The target is an HTH asnC-type domain-containing protein from an uncultured Chloroflexota bacterium.

Target sequence: MSSALTPAPPLEPTPAKPRVLDERDARVLALLRERGAAPVMDVAKAIGVNPPAARAALSRLRLRGLVFLAGTAPRGARWGEGGPAVIWEAVPQESE

Starting nanobody, numbered sequentially along the chain: EVQLVESGGGLVQAGGSLRLSCVASGISVEETALAWYRQPPGNERDWVATIFEELIKYADSVKGRFTVSRDNAKNTLYLQMNSLEPEDTATYYCWDEDYDIWGQGTLVTVSS

Here is the predicted structure of the unmutated complex.
Amino acid sequence: MSSALTPAPPLEPTPAKPRVLDERDARVLALLRERGAAPVMDVAKAIGVNPPAARAALSRLRLRGLVFLAGTAPRGARWGEGGPAVIWEAVPQESE
Amino acid sequence: EVQLVESGGGLVQAGGSLRLSCVASGISVEETALAWYRQPPGNERDWVATIFEELIKYADSVKGRFTVSRDNAKNTLYLQMNSLEPEDTATYYCWDEDYDIWGQGTLVTVSS
């Protein structure tokens, strides 16, 4: 069972604690920094993945301290049917 | 397959308490955003509460009376309802934000 030694595609590097993000995680972080806070469904649509995959990426980024739960916000025009969505936001980058 | 199954509804007198359960399968309650909604007879479905990890939000009409919690080992979401009033009469639904799925609902009737 040596799948870790297979030359994996760039999207699945060796599990490491350092700063290198998986390709999907990096795209999600960049999206939030560029476009602002968003719910999972918007992130998923923008990145082209299903919502559970987007949430997994967001959760990994949160464990790294790169995103946070910003609370909830309305779902647009569906007030009679739905409540607020959980909103994710990138932690502000430190000064340059 | 992802499923949500609510239970614990019933008839209760005003001022009473009731605890609803939502058992999830095919997903983990600790890894998804879950919500409670309710649909009063003849009315639209109203949001009650949302929980994701430590983020918990309540509709103003239930703050201080209703509490969400979960038991990760049983993969179950709870809604503890206290100080019930007739206006809380509704079918209560559990909802998963990621999969956009609903349970079948459980009826709560609060009599005066």
């Amino acid at each position: 069972m040596s799948s870790a030694l297979t030359p994996a595609p760039p999207l699945e590097p060796t599990p490491a604690k350092p700063r290198v993000l998986d390709e999907r995680d990096a795209r999600v972080l960049a999206l939030l920094r560029e476009r602002g806070a968003a719910p999972v469904m918007d992130v998923a649509k923008a990145i082209g993945v299903n919502p559970p995959a987007a949430r997994a990426a967001l959760s990994r980024l949160r464990l790294r301290g790169l995103v946070f739960l910003a609370g909830t916000a309305p779902r647009g025009a569906r007030w009679g049917e739905g409540g607020p969505a959980v909103i994710w936001e990138a932690v502000p980058q430190e000064s340059e | 397959e992802v499923q949500l199954v609510e239970s614990g509804g019933g008839l209760v007198q005003a001022g009473g308490s009731l605890r609803l359960s939502c058992v999830a399968s095919g997903i983990s309650v600790e890894e998804t955003a879950l919500a409670w909604y309710r649909q009063p007879p003849g009315n639209e479905r109203d949001w009650v509460a949302t929980i994701f990890e430590e983020l918990i939000k309540y509709a103003d009409s239930v703050k201080g009376r209703f509490t969400v919690s979960r038991d990760n080992a049983k993969n179950t979401l709870y809604l503890q309802m206290n100080s019930l009033e007739p206006e809380d009469t509704a079918t209560y639904y559990c909802w998963d934000e990621d999969y956009d799925i609903w349970g079948q609902g459980t009826l709560v009737t609060v009599s005066s």

All structures and effects on binding described here are computed predictions, not laboratory measurements.

What happens on mutating the nanobody's alanine 33 to arginine, at a CDR1 position that only grazes the target's Arg55 and Val86?

Prediction: Binding is weaker, and the model cannot place this candidate reliably. A long, positive side chain may be hard to fit near the target's Arg55 in this setting. The starting nanobody remains the working design.

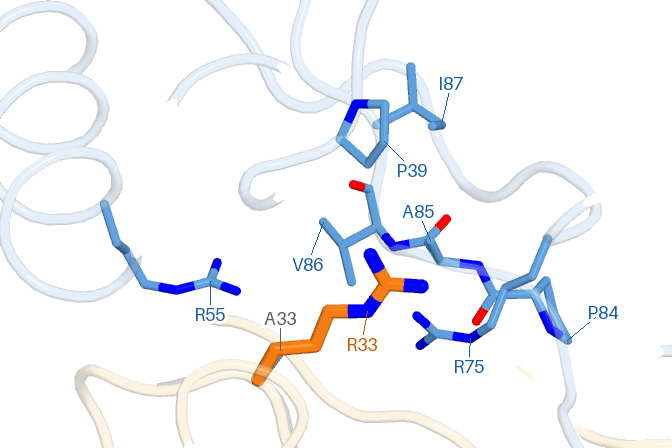
Alanine 33 to arginine, laid onto the earlier pose near the target's Arg55, Arg75 and Val86, with the old side chain gray, the new one orange and target residues blue. Only one of the repeated predictions is pictured each time, with dashes for its possible hydrogen bonds; some don't hold up in repeat predictions, and the text doesn't count them.

In CDR2, Phe52 rests against the target's Arg55, Leu69, Val86 and Trp88, and Glu53 forms a salt bridge with its Arg62. What about phenylalanine 52 to glycine with glutamate 53 to leucine?

Prediction: The modelled interaction gets weaker, with no dependable pose. Losing either the ring or the charge pair could be responsible.

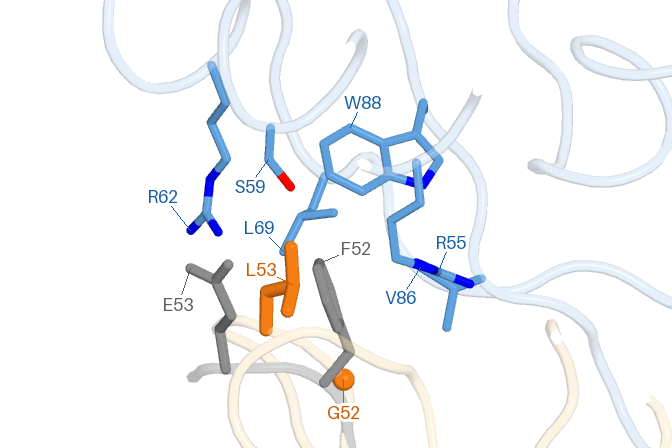
Phenylalanine 52 to glycine and glutamate 53 to leucine, laid onto the earlier pose by the target's Arg55, Arg62 and Trp88.

Lys57 in CDR2 touches the target's Thr72, while Asp98 in CDR3 makes a salt bridge with its Arg55. How does lysine 57 to tyrosine with aspartate 98 to serine fare?

Prediction: The pair is expected to reduce affinity, and the placement is uncertain. Serine cannot supply the charge that met the target's Arg55, though the tyrosine may also contribute.

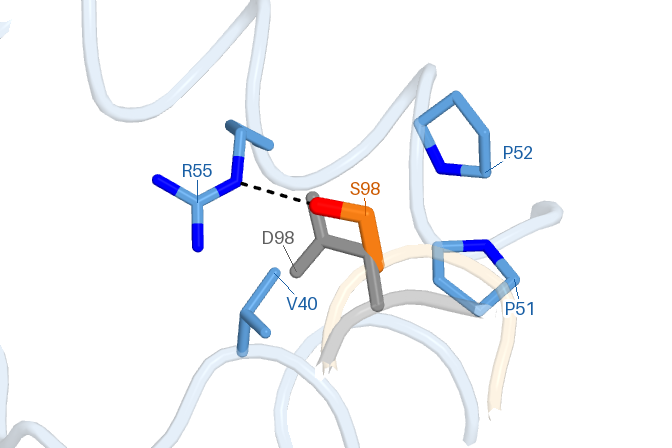
Aspartate 98 to serine, with the target's Pro51, Pro52 and Arg55.

What if threonine 32 to tyrosine, at the edge of the target's Arg55 in CDR1, accompanies phenylalanine 52 to serine, at the ring contacting the target's Arg55, Leu69, Val86 and Trp88?

Prediction: This candidate is inferior by the score and has no clear docking position. Serine may leave a gap, or tyrosine may crowd its surroundings.

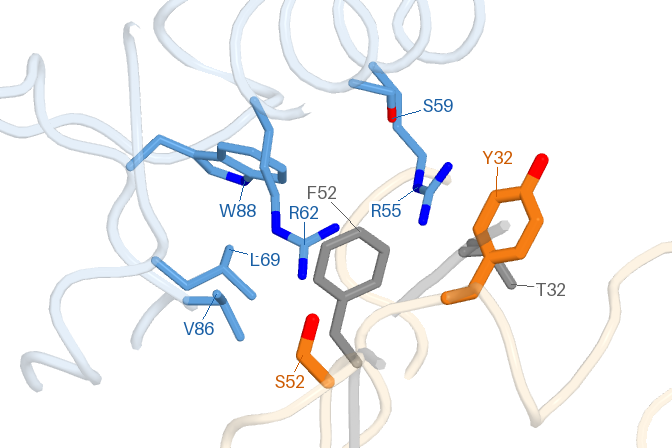
Threonine 32 to tyrosine and phenylalanine 52 to serine, with the target's Arg55, Leu69, Val86 and Trp88.

Glu31 in CDR1 makes only slight contact with the target's Arg55. What does glutamate 31 to aspartate do?

Prediction: Binding is about the same. Asp31 makes a backbone hydrogen bond with the target's Arg55, apparently of little consequence, and the mutation is not kept.

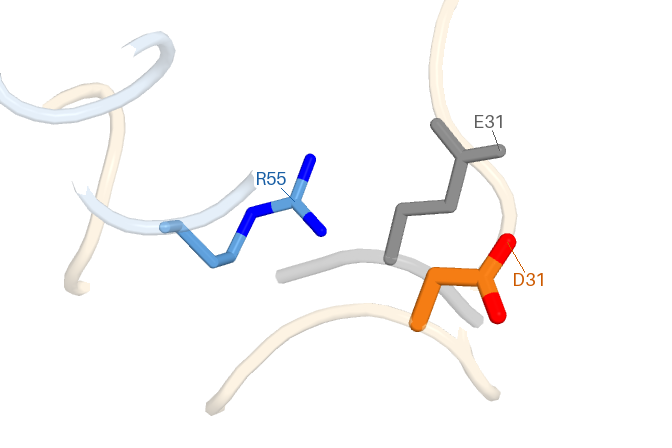
Glutamate 31 to aspartate, beside the target's Arg55.

In CDR3, Glu97 pairs with the target's Arg75, touches its Ala85 and hydrogen-bonds to its Val86 backbone, while Asp98 pairs with its Arg55. What follows from glutamate 97 to isoleucine with aspartate 98 to asparagine?

Prediction: Computed binding is weaker, and no trustworthy pose emerges. Removing negative charge opposite the target's arginines is a likely cause, but the mutations cannot be judged separately.

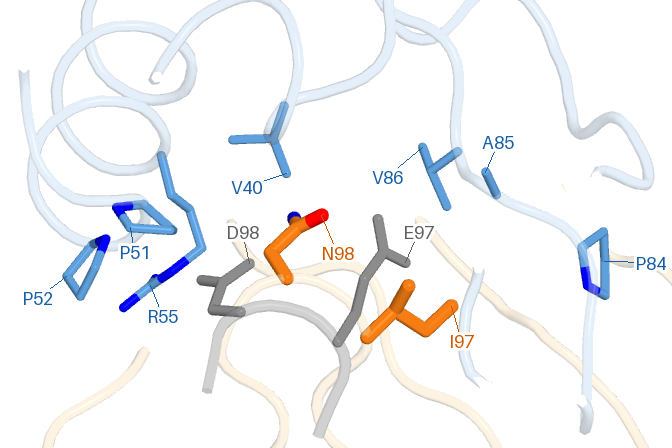
Glutamate 97 to isoleucine and aspartate 98 to asparagine, with the target's Arg55, Ala85 and Val86.

How about phenylalanine 52 to tyrosine, where the ring lies against the target's Arg55, Leu69, Val86 and Trp88?

Prediction: The mutation is expected to enhance affinity. Tyr52 keeps those contacts and adds a hydrogen bond to the target's Ser59, which probably explains the gain, although the nanobody's Trp47 loses touch with the target's Gly83. This becomes the working design.

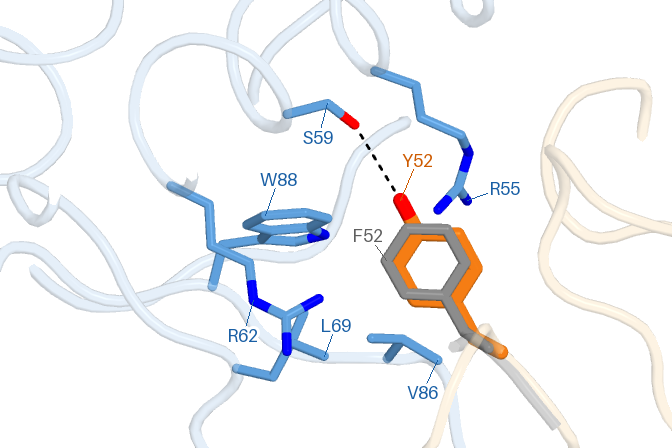
Phenylalanine 52 to tyrosine, with the target's Arg55, Ser59, Leu69, Val86 and Trp88.

The nanobody's Tyr52 now covers that patch and bonds to the target's Ser59. What comes of tyrosine 52 to leucine?

Prediction: The modelled interaction gets weaker, and its geometry is unresolved. Leucine is hydrophobic, but it lacks the ring's breadth and has no polar group to compensate.

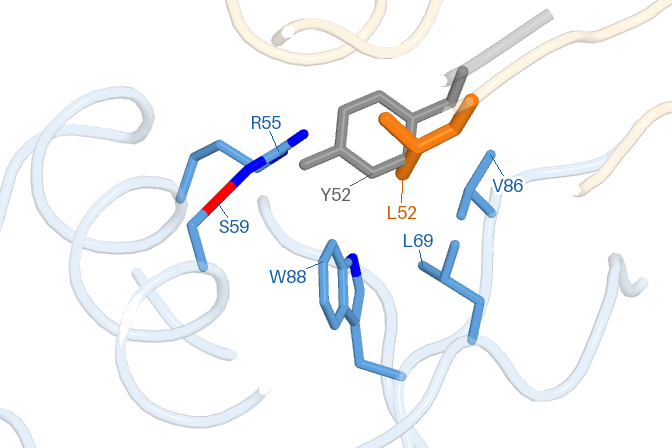
Tyrosine 52 to leucine, with the target's Arg55, Ser59, Val86 and Trp88.

The nanobody's Asp98 lies against the target's Pro51 and forms a salt bridge with its Arg55. What is the effect of aspartate 98 to glutamine?

Prediction: Binding is far weaker, with no reliable pose. Glutamine is longer and neutral. Together with the serine and asparagine candidates, this suggests that the negative charge matters here.

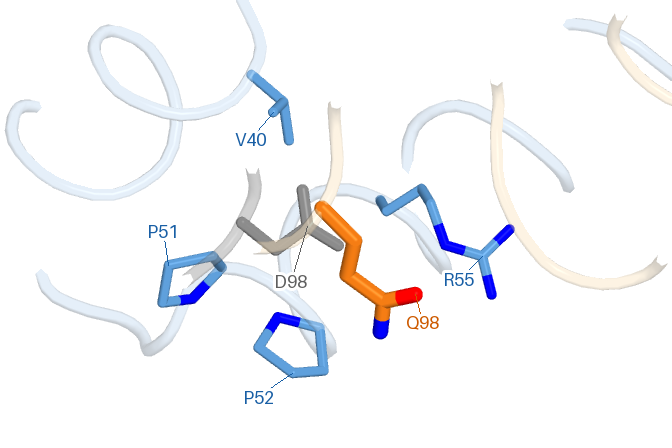
Aspartate 98 to glutamine, with the target's Pro51, Pro52 and Arg55.

What about alanine 33 to proline with tyrosine 52 to leucine? The alanine skims the target's Arg55 and Val86, and the tyrosine spans its Arg55, Ser59, Leu69, Val86 and Trp88.

Prediction: The candidate is far inferior by the score and cannot be placed with confidence. Leu52 alone cost less, so proline may add a penalty, perhaps by constraining the backbone.

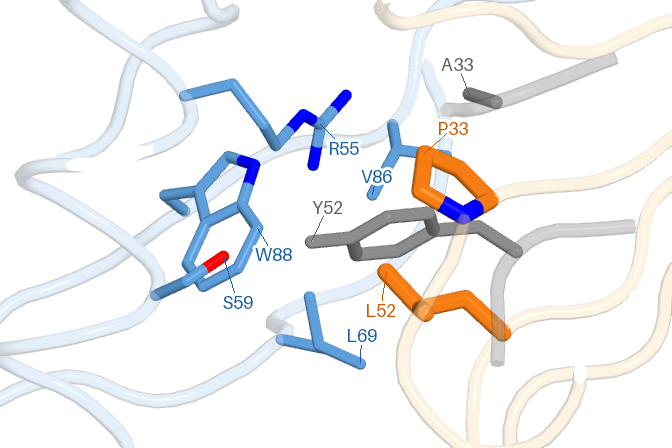
Alanine 33 to proline and tyrosine 52 to leucine, with the target's Arg55, Leu69 and Val86.

Leu55 in CDR2 sits against Gly71 and Val86 on the target's strands. How does leucine 55 to glutamate fare?

Prediction: It is expected to reduce affinity greatly, and the pose is uncertain. A charged group probably suits this nonpolar surface poorly, since it would shed water without gaining a partner.

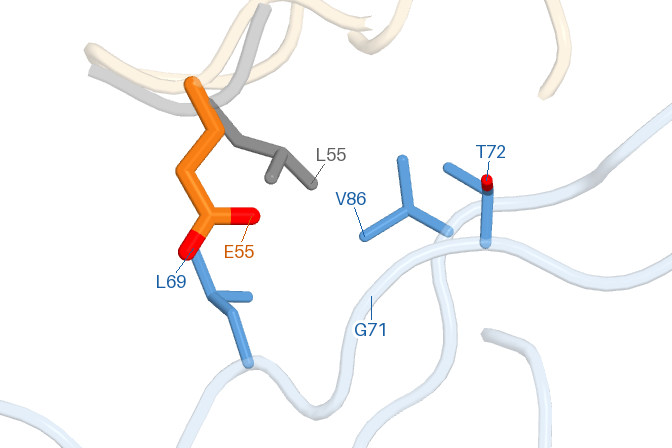
Leucine 55 to glutamate, laid onto the earlier pose by the target's Leu69, Gly71, Thr72 and Val86.

What happens with tyrosine 52 to asparagine, at the ring that meets the target's Arg55, Ser59, Leu69, Val86 and Trp88?

Prediction: The modelled interaction gets much weaker, with no settled arrangement. A short, neutral amide likely neither covers the patch nor pairs strongly with the target's Arg55.

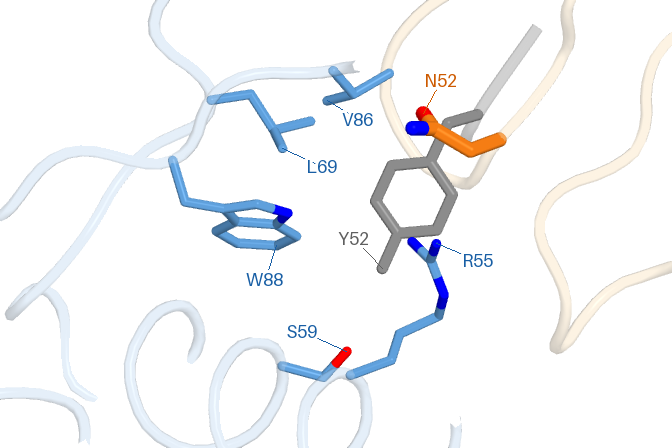
Tyrosine 52 to asparagine, with the target's Arg55, Ser59, Val86 and Trp88.

What happens with tyrosine 52 to glutamate, at the same ring beside the target's Arg55, Ser59, Leu69, Val86 and Trp88?

Prediction: Binding is far stronger, and this becomes the working design. Glu52 forms a salt bridge with the target's Arg55, hydrogen-bonds to its Trp88 and still touches its Val86. The neighboring Glu53 takes over contact with the target's Ser59 and Leu69. Elsewhere, the nanobody's Trp47 regains the target's Gly83, its Tyr37 stops resting on that glycine, and its Glu97 loses a salt bridge to the target's Arg55 and contact with Ala85. Charge pairing seems to more than repay the lost ring, something leucine and asparagine could not offer.

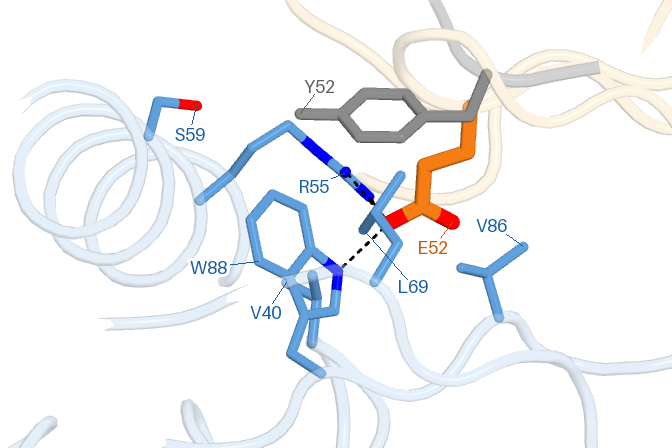
Tyrosine 52 to glutamate, with the target's Arg55, Ser59, Leu69, Val86 and Trp88.

The nanobody's Ala33 brushes the target's Arg55, and its Leu55 touches the target's Leu69, Gly71 and Val86. What does alanine 33 to arginine with leucine 55 to phenylalanine do?

Prediction: The candidate is superior by the score, and both mutations join the working design. The pose shifts. Arg33 hydrogen-bonds to the backbone of the target's Gly82, Gly83 and Pro84 and touches its Ala85, despite lying near its positive Arg75. Phe55 keeps leucine's contacts and adds the target's Thr72.

The framework residue Tyr37 trades its hydrogen bond to the target's Gly83 for bonds to the Ala77 and Arg78 backbone, and rests against Arg78. Hydrogen bonds from Glu52 to the target's Trp88 and from Glu53 to its Ser59 are lost. Either mutation could drive the gain. Arg33 was unfavorable in the starting nanobody, so it may depend on Glu52, Phe55 or the shifted pose.

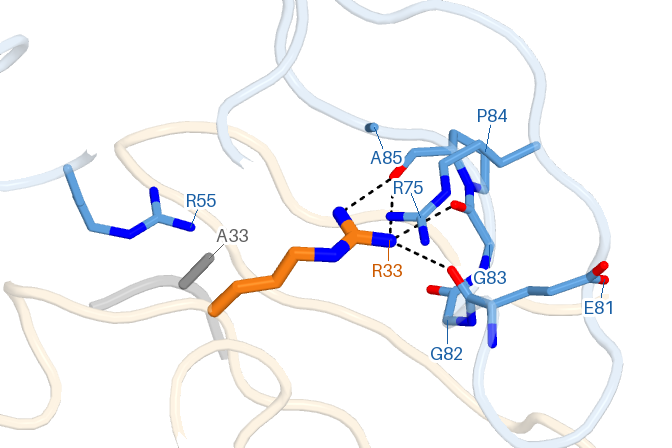
Alanine 33 to arginine, with the target's Arg75, Gly82, Gly83, Pro84 and Ala85.

The nanobody's Thr32 has only marginal contact with the target's Arg55. What about threonine 32 to leucine?

Prediction: Computed binding is far weaker, and no dependable pose is found. So slight a contact does not explain the drop. A larger side chain may disturb CDR1, which would also fit the earlier tyrosine candidate.

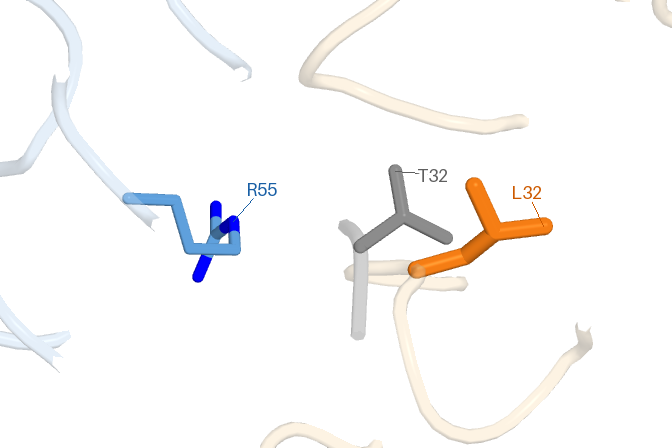
Threonine 32 to leucine, beside the target's Arg55.

Tyr99 in CDR3 leans on the target's Pro52. How does tyrosine 99 to phenylalanine compare?

Prediction: The modelled interaction is essentially unchanged. Phe99 makes the same contact, so the hydroxyl seems dispensable. The working design keeps tyrosine.

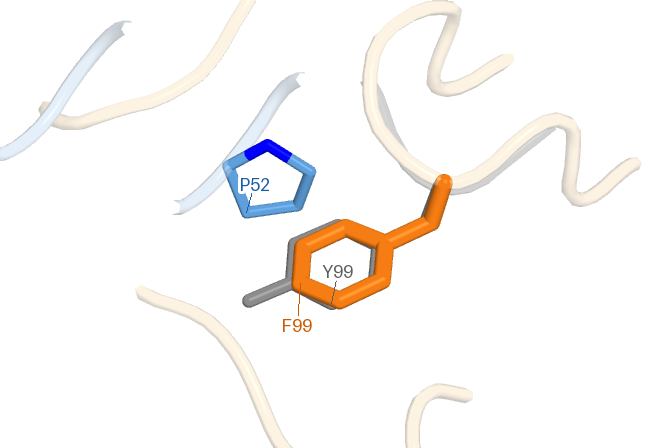
Tyrosine 99 to phenylalanine, beside the target's Pro52.

The nanobody's Arg33 bonds to the target's backbone from Gly82 to Pro84, touches its Ala85 and lies near its Arg75. What follows from arginine 33 to proline?

Prediction: The mutation is expected to reduce affinity. Pro33 touches the target's Arg55 but makes none of those hydrogen bonds, and the nanobody's Tyr37 loses the target's Ala77 and Arg78. This suggests that arginine helps hold the loop in this pose, though proline's rigidity may also count.

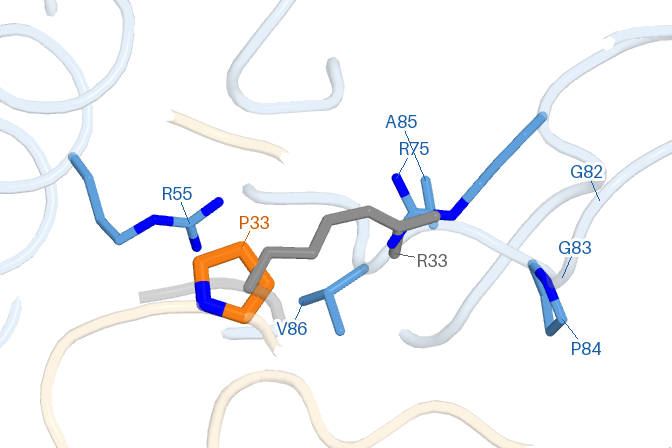
Arginine 33 to proline, with the target's Arg55, Arg75, Gly82, Gly83 and Pro84.

What does glutamate 31 to glutamine do, at the nanobody position that just reaches the target's Arg55?

Prediction: Binding is about level, and the mutation is not kept. Gln31 stays peripheral, so charge seems unimportant here. The nanobody's Tyr37 loses its bond to the target's Ala77 and its side contact with Arg78, at no evident cost.

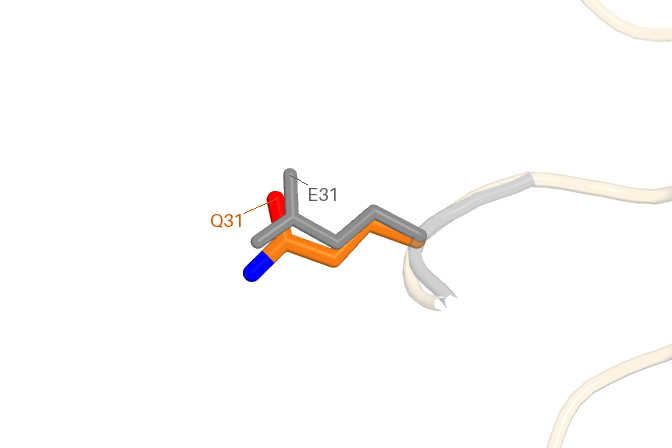
Glutamate 31 to glutamine, with no target residue close enough to be drawn.

The best design overall carries Arg33, Glu52 and Phe55. Its predicted binding is far stronger than the starting nanobody's, and its interface is modelled with confidence.

Final sequence: EVQLVESGGGLVQAGGSLRLSCVASGISVEETRLAWYRQPPGNERDWVATIEEEFIKYADSVKGRFTVSRDNAKNTLYLQMNSLEPEDTATYYCWDEDYDIWGQGTLVTVSS

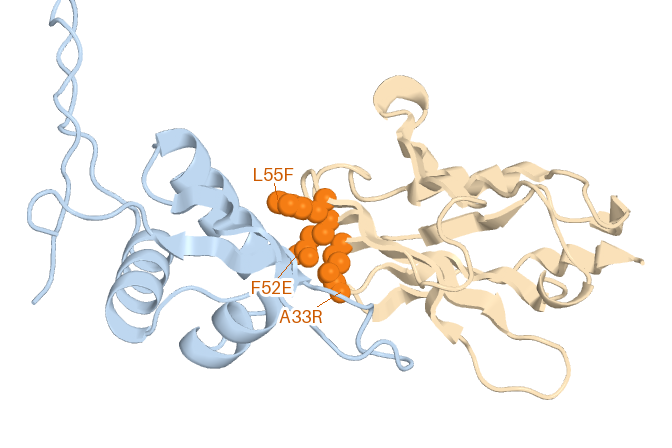
The whole final complex, with the target pale blue, the nanobody pale orange and side chains that differ from the start as orange spheres.

What does this target want from a binder?

The predictions favor acidic side chains facing its arginines. The nanobody's Glu52, Glu53 and Asp98 pair with the target's helical Arg55, Glu53 and Glu54 with its Arg62, and Glu97 with its Arg75. The evidence is clearest at positions 52, where glutamate surpasses both aromatic rings, and 98.

They also favor a hydrophobic residue at nanobody position 55, over the target's Leu69, Gly71 and Val86, and are content with either ring at position 99, against its Pro52. The target's loop from Ala77 to Pro84 is held by the framework's Tyr37 and Trp47 and by Arg33, which is favored only as tested alongside Glu52 and Phe55.

Position 31 tolerates aspartate or glutamine. The predictions argue against neutral, nonaromatic residues at 52, removing the charge at 98, glutamate at 55, proline at 33 and bulkier side chains at 32.